Substitutions in a minibinder against elongation factor 1-beta

A tyrosine in a loop of elongation factor 1-beta from Tylenchomorpha sits cupped between the third and fourth helices of a 94-residue minibinder. Elsewhere in the site, the target presents a tryptophan, a helical histidine and an acidic stretch that faces the binder's arginines. All structures and binding effects described here are computed, and none has been measured.

The target sequence is: MAAITDANNAKQVQDLNTKLQQFAYVEGYEPTAADAATFAVFKKAPTQPALARWYKHIASFSEAERKAWKSGSGASTSAAAPAAKDDDFDLFGSDEEDDDEKERIKQERLKAYAEKKSKKPGPIAKSNIIYDVKPWDDTIDLEALVKKIKEEVAMDGLVWGAHKILPIAYGVNKIQLMCVVEDDKVSSDDLEERITGYEDEVQSVDVVAFNKV

The starting binder is: GKGEQRELFKLVRRAIRGAREQDFEAVVENMEKFIELLEKFGDIMDVEMVKLNYELFKKLYENNKGDPVKLREIFQWYRSLLRQNERELQQVFQ

Modelled complex:
């Protein structure tokens, strides 16, 4: 699974560095469990240029995100998902190694069950998000900015709510802006990028509350 | 100065938008300017790493521009790198 076995092996490290000069991730252009496993081999940041680049990038993800990365074939073997949440529950014991047909059927049923769960129409998952939007300075008309955001930042699954103009310090105010989003349709990162797109007005956007409805 | 600080954020944010929209020319235009301006700020972030990532992005794009699935993945990777650069700027200029 890991691309190397020993972070102190100069040949393995050099070969991996050379590979990463041509690929974004150890298995190509999408992160996989191989990146997480390879990352775990290193006890400290490597110094080779492409490898250091890769290491910093992988480190920027949370441990939970890295555990959720799938095996490189893109197969949705749900064993990876339970393993990603495995806190010593040991749900992966196999008791039928002698019967490949039963194991194949078991794996097929687990895959079909996972697909049914993802396809079953359930309650629409929604979240309340509160953003702090800070202007560059006190010359920015914050009520006009809020109106522009609510009118122009639109996407399926997003409903803007109330806002407040609040002081932060030193005569500068911020916008505290609420919305409700459908979790499967709207990314908070996408919303942040759209709000910071008002490049002459917005200094920063921060999520100050994120609660499932 | 404050003018140059704001310009750094504008450029990286325009590059992020370009990457989100898979607009190679928009990414290149804004990253060329971003890197040039970043070099003038001295040691506020690892400029050589930014340049390494930029050159890799261009190489990956050119090598895969006949494959829409790979291009989408390449742009997603670069968008996430640029978001990291943006957050580094926010930490520097807090």
């Amino acid at each position: 699974m890991a691309a190397i076995t020993d972070a102190n092996n100069a040949k393995q490290v050099q070969d991996l560095n050379t590979k990463l000069q041509q690929f974004a991730y150890v298995e190509g252009y999408e992160p996989t469990a191989a990146d997480a496993a390879t990352f775990a081999v290193f006890k400290k940041a490597p110094t080779q240029p492409a490898l250091a680049r890769w290491y910093k990038h992988i480190a920027s993800f949370s441990e939970a995100e890295r555990k959720a990365w799938k095996s490189g074939s893109g197969a949705s073997t749900s064993a990876a998902a339970p393993a990603a949440k495995d806190d010593d529950f040991d749900l992966f014991g196999s008791d039928e190694e002698d019967d490949d047909e039963k194991e194949r059927i078991k794996q097929e049923r687990l895959k079909a069950y996972a697909e049914k769960k993802s396809k079953k129409p359930g309650p629409i998952a929604k979240s309340n998000i509160i953003y702090d939007v800070k202007p560059w300075d006190d010359t920015i008309d914050l009520e006009a900015l809020v109106k522009k955001i609510k009118e122009e930042v639109a996407m399926d699954g997003l409903v803007w709510g109330a806002h407040k103009i609040l002081p932060i310090a030193y005569g500068v105010n911020k916008i505290q802006l609420m919305c409700v989003v459908e979790d499967d349709k709207v990314s908070s990162d996408d919303l942040e990028e759209r709000i910071t797109g008002y490049e002459d007005e917005v200094q920063s956007v921060d999520v100050v509350a994120f609660n499932k409805v | 100065g404050k003018g140059e600080q704001r310009e750094l954020f504008k450029l990286v944010r325009r590059a992020i938008r370009g990457a989100r929209e898979q607009d190679f020319e928009a990414v290149v235009e804004n990253m060329e300017k971003f890197i040039e301006l970043l070099e003038k700020f001295g040691d506020i972030m690892d400029v050589e790493m930014v340049k390494l990532n930029y050159e890799l992005f261009k190489k990956l794009y050119e090598n895969n521009k006949g494959d829409p699935v790979k291009l989408r993945e390449i742009f997603q990777w670069y968008r996430s790198l640029l978001r990291q650069n943006e957050r580094e700027l926010q930490q520097v200029f807090q």

Each step makes one substitution in the reference, the best binder so far, and compares the variant with it.

For the Lys70→Phe variant, predicted affinity falls relative to the starting binder. Both side chains lie against target Tyr29 from helix 4, but with phenylalanine present, binder Leu60 leaves Tyr29 and binder Glu73 leaves target Glu30. The bulky ring may disturb its neighbors, and lysine stays.

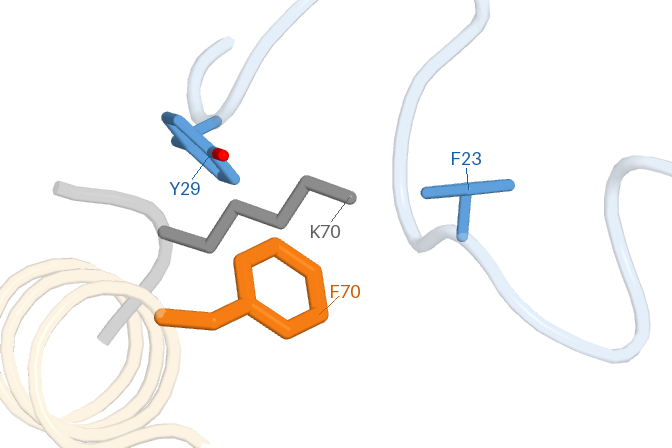
Lys70→Phe is shown with the old side chain in gray, the new one in orange, and target Phe23 and Tyr29 in blue. Only one of the repeated predictions is pictured each time, with dashes for its possible hydrogen bonds; the text goes by what most predictions agree on, which may be fewer bonds.

The computed affinity conferred by Glu88→Tyr roughly equals that of the reference. This helix 4 glutamate forms a salt bridge with target Lys56, whereas tyrosine finds no lasting partner. The binder shifts, its Met49 leaving target Ala52 and Arg53 while its Arg14 settles against target Glu199. The substitution is not kept.

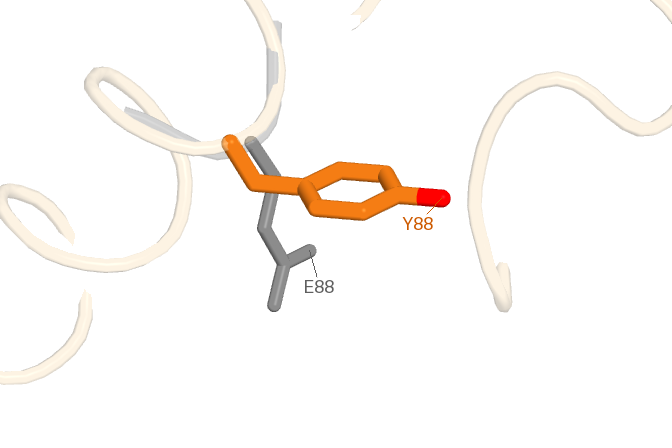
Glu88→Tyr is shown with the old binder laid onto the new pose and no target residue near enough to draw.

For the Leu81→Phe variant, modelled affinity holds steady. Leucine, in helix 4, rests against target His57, which the larger phenylalanine only grazes. Binder Arg17 gains polar contacts with target Gly197 and Glu199, while binder Arg83 loses its salt bridge to target Glu193. These changes may offset one another, and the reference stands.

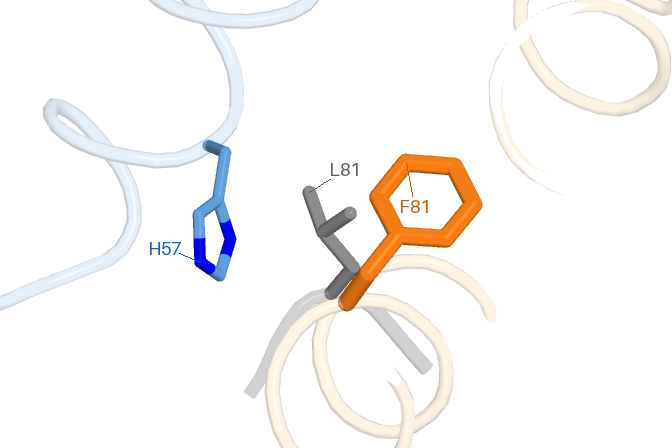
Leu81→Phe is shown beside target His57.

Glu86→Ser is evaluated next, and the predicted effect on binding is neutral. The helix 4 glutamate hardly reaches target Thr196, and serine makes no persistent contact, so there appears to be little to lose. Serine is not adopted.

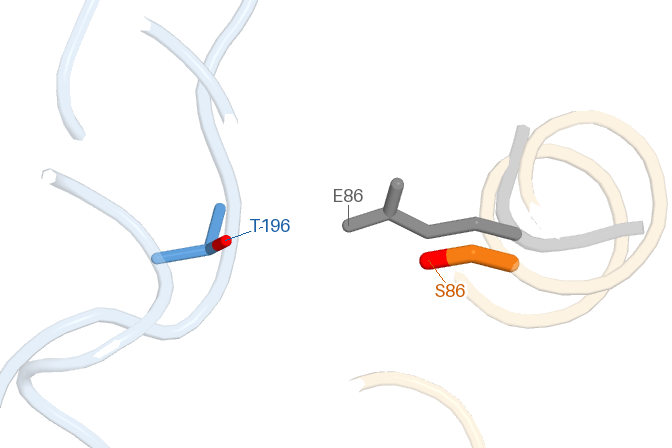
Glu86→Ser is shown with target Thr196.

Glu73→Gln is expected to make the binder superior to the reference. In helix 4, glutamate lies against target Tyr29 and Glu30, bringing two negative charges close together. Glutamine, similar in size but uncharged, preserves the packing and forms a hydrogen bond to Glu30. Exchanging repulsion for a hydrogen bond probably explains the gain, and this variant becomes the reference.

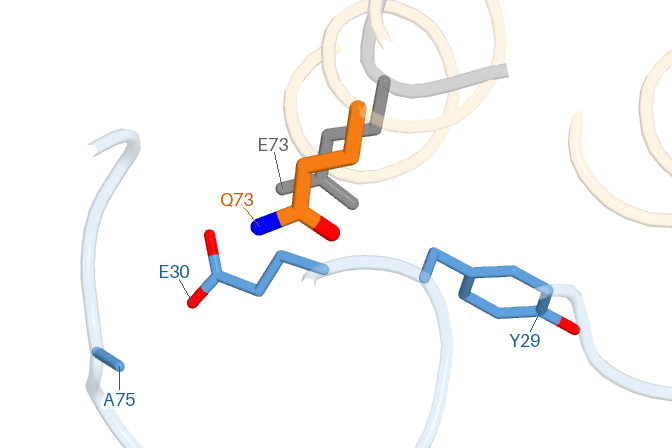
Glu73→Gln is shown among target Tyr29, Glu30 and Ala75.

For Lys70→Met, the computed verdict is a large loss. Methionine still contacts target Tyr29, but the hydrogen bond from binder Gln73 to target Glu30 disappears. Both hydrophobic replacements thus fare worse despite touching the tyrosine, suggesting that lysine's charged tip matters near this loop. The contacts do not establish why methionine costs so much. Lysine is retained.

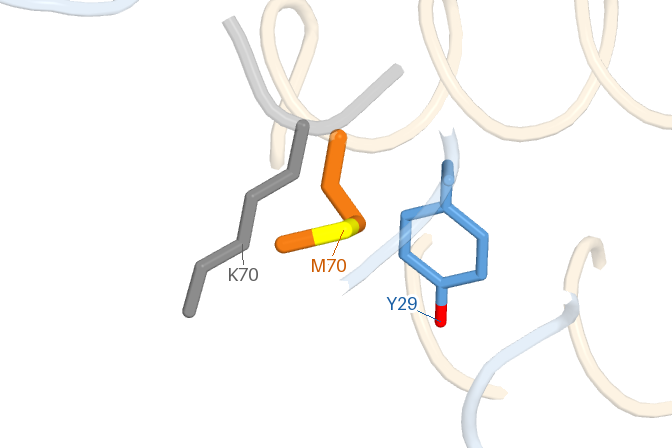
Lys70→Met is shown against target Tyr29.

With Gln5→Thr, predicted affinity stays level. The helix 1 glutamine merely brushes target Trp136 and Gln203, and the shorter threonine has no regular partner. The position seems peripheral, and the reference is unchanged.

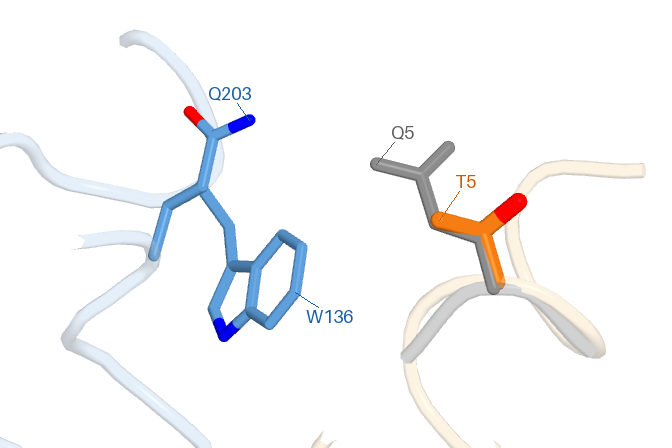
Gln5→Thr is shown with target Trp136 and Gln203.

The modelled affinity conferred by Glu86→Asp exceeds that of the reference. Aspartate keeps the charge on a shorter side chain and, like glutamate, scarcely meets target Thr196. Elsewhere, binder Arg14 packs against target Glu199, binder Arg20 meets the like-charged target Arg194, and binder Arg83 loses salt bridges to target Asp189 and Glu192. These mixed changes do not explain the gain, although the neutral result with serine suggests that shortening alone is insufficient. Asp86 joins Gln73 in the reference.

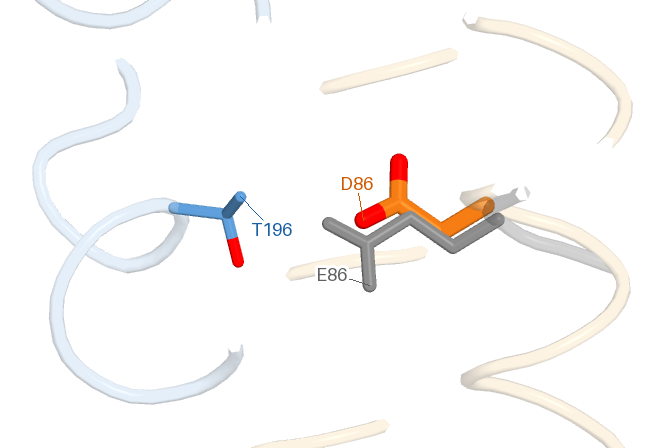
Glu86→Asp is shown near target Thr196.

For the Leu81→Val variant, predicted affinity improves. Valine maintains the contact with target His57, and binder Gln84, a helical turn away, comes to rest on target Ser60. Since phenylalanine brings no benefit here, a plausible reading is that a compact side chain lets helix 4 seat more comfortably against the target helix. Val81 is carried forward.

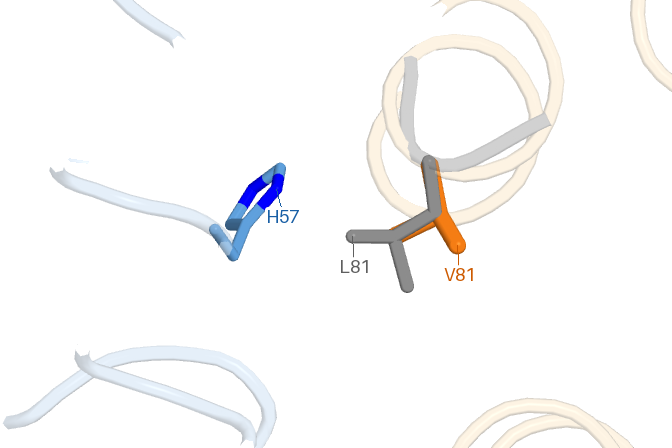
Leu81→Val is shown beside target His57.

When Arg17→Pro is evaluated, the prediction for binding is strongly unfavorable. Arginine only skims target Gly197 and Glu199, and proline only skims Glu193. However, binder Ile16 loses its packing against target Glu193, and binder Arg20 loses its salt bridge to the same residue. Proline lacks the backbone amide hydrogen that a helix needs, so it probably distorts helix 1 and displaces these neighbors. Arginine stays.

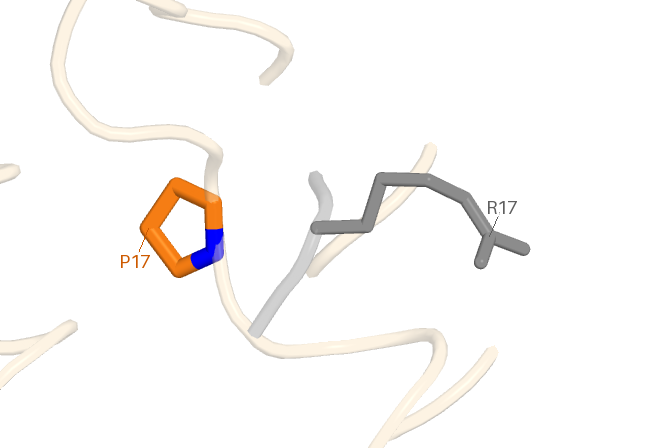
Arg17→Pro is shown with the old binder superimposed on the new pose and no target residue within drawing distance.

Phe93→Asn leaves the binder on par with the reference in predicted binding. Near the end of helix 4, either residue makes only glancing contact with target Gln203, which may be why such different side chains are interchangeable. The reference keeps phenylalanine.

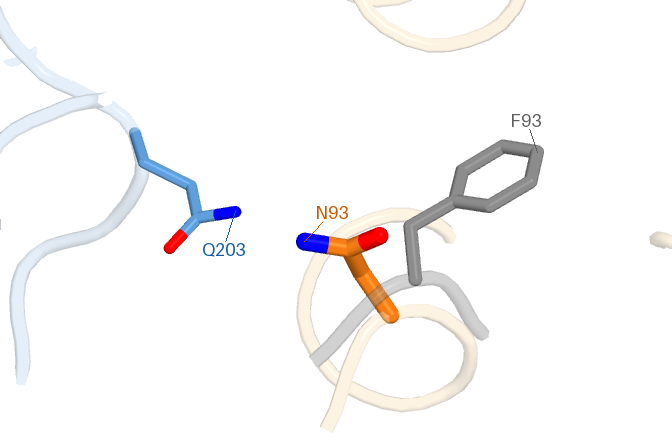
Phe93→Asn is shown with target Gln203.

For Arg13→His, the computed verdict is neutral. From helix 1, arginine lies against target Thr196 and forms hydrogen bonds to the backbone of target Val202 and Gln203. Histidine preserves only the packing. Meanwhile, binder Phe9 reaches target Gln203, and binder Arg83 trades its salt bridge with target Asp190 for bridges with Asp189 and Glu192. These adjustments may compensate for the lost hydrogen bonds, and arginine remains.

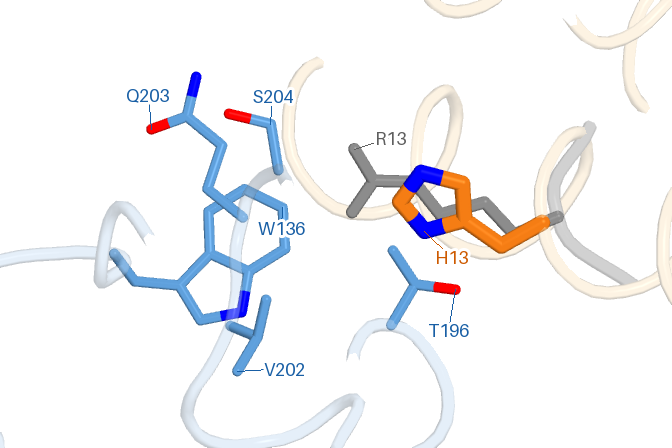
Arg13→His is shown among target Trp136, Thr196, Val202, Gln203 and Ser204.

For the Glu88→Leu variant, expected affinity stays level. Leucine gives up the salt bridge to target Lys56 and makes no stable contact in its place. Together with the tyrosine result, this suggests that the bridge contributes little, as is common for ion pairs exposed to water. Leucine is not kept.

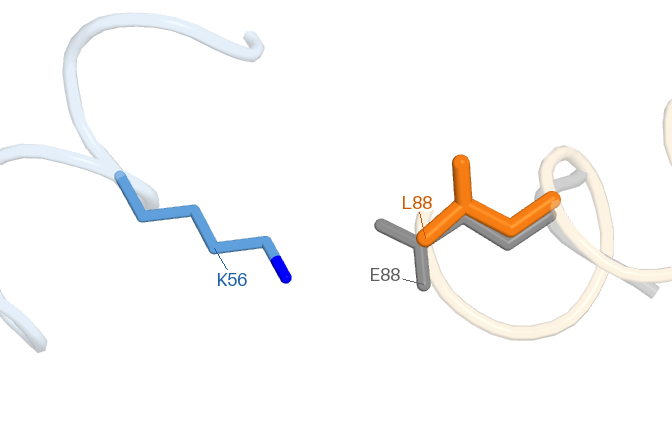
Glu88→Leu is shown with target Lys56.

The predicted affinity conferred by Ile74→Met about matches that of the reference. Isoleucine, in helix 4, presses against target Tyr29, while the more flexible methionine makes only slight contact. Looser packing seems tolerable here, but it offers no advantage, and isoleucine stays.

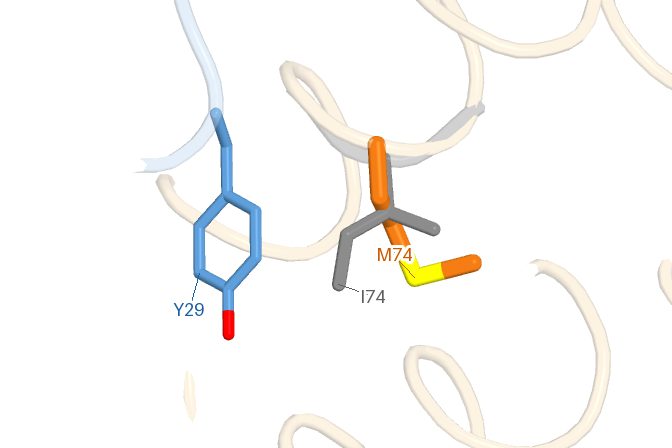
Ile74→Met is shown beside target Tyr29.

For the Lys59→His variant, modelled affinity holds steady. Lysine, in helix 3, donates a hydrogen bond to the backbone of target Gln21. Histidine instead packs against and forms a hydrogen bond with target Gln22, while binder Arg17 gains one to the backbone of target Gly197. One polar contact apparently serves about as well as another, and lysine is retained.

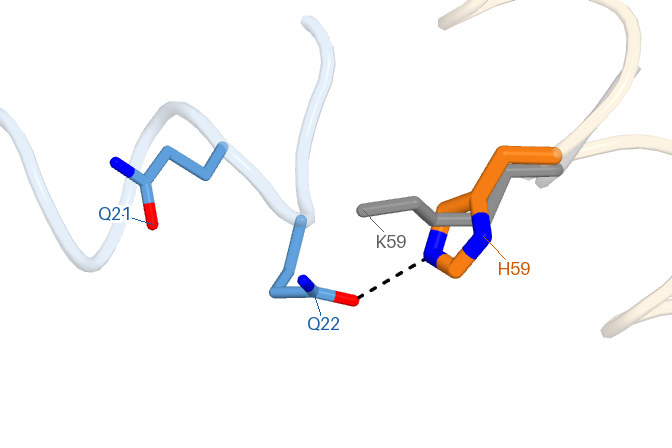
Lys59→His is shown with target Gln21 and Gln22.

The best design overall is Glu73→Gln/Leu81→Val/Glu86→Asp, which is predicted to bind far better than the starting binder, with a confidently modelled interface. Its sequence is: GKGEQRELFKLVRRAIRGAREQDFEAVVENMEKFIELLEKFGDIMDVEMVKLNYELFKKLYENNKGDPVKLRQIFQWYRSVLRQNDRELQQVFQ

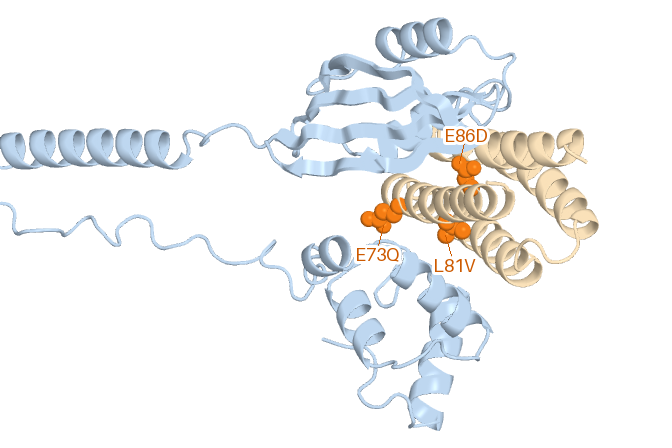
The final complex is shown with the target in pale blue, the binder in pale orange, and the side chains of binder Gln73, Val81 and Asp86 as orange spheres.

The predictions favor a binder that surrounds target Tyr29 with hydrophobic Leu60 and Ile74, hydrogen-bonding Asn64, and lysine at position 70, and that offers target Glu30 a neutral amide at position 73. Target His57 is met by aromatic Trp77 and, preferably, a compact valine at position 81, while binder Met49, Leu52, Asn53 and Leu56 cover target Arg53. Binder Arg6 and Phe9 lie against target Trp136. The target's acidic stretch from Asp189 to Asp200 pairs with basic side chains at binder positions 10, 14, 20, 79, 83 and 87, and aspartate is favored at nearby position 86 for reasons that remain unclear. Many of these positions are never varied, so their roles rest on the modelled structure alone.

Binder positions 5, 13, 59, 74, 88 and 93 tolerate the replacements tried without predicted benefit. The predictions disfavor a negative charge beside target Glu30, hydrophobic replacements for binder Lys70, and proline within helix 1, even at a position that itself makes little contact with the target.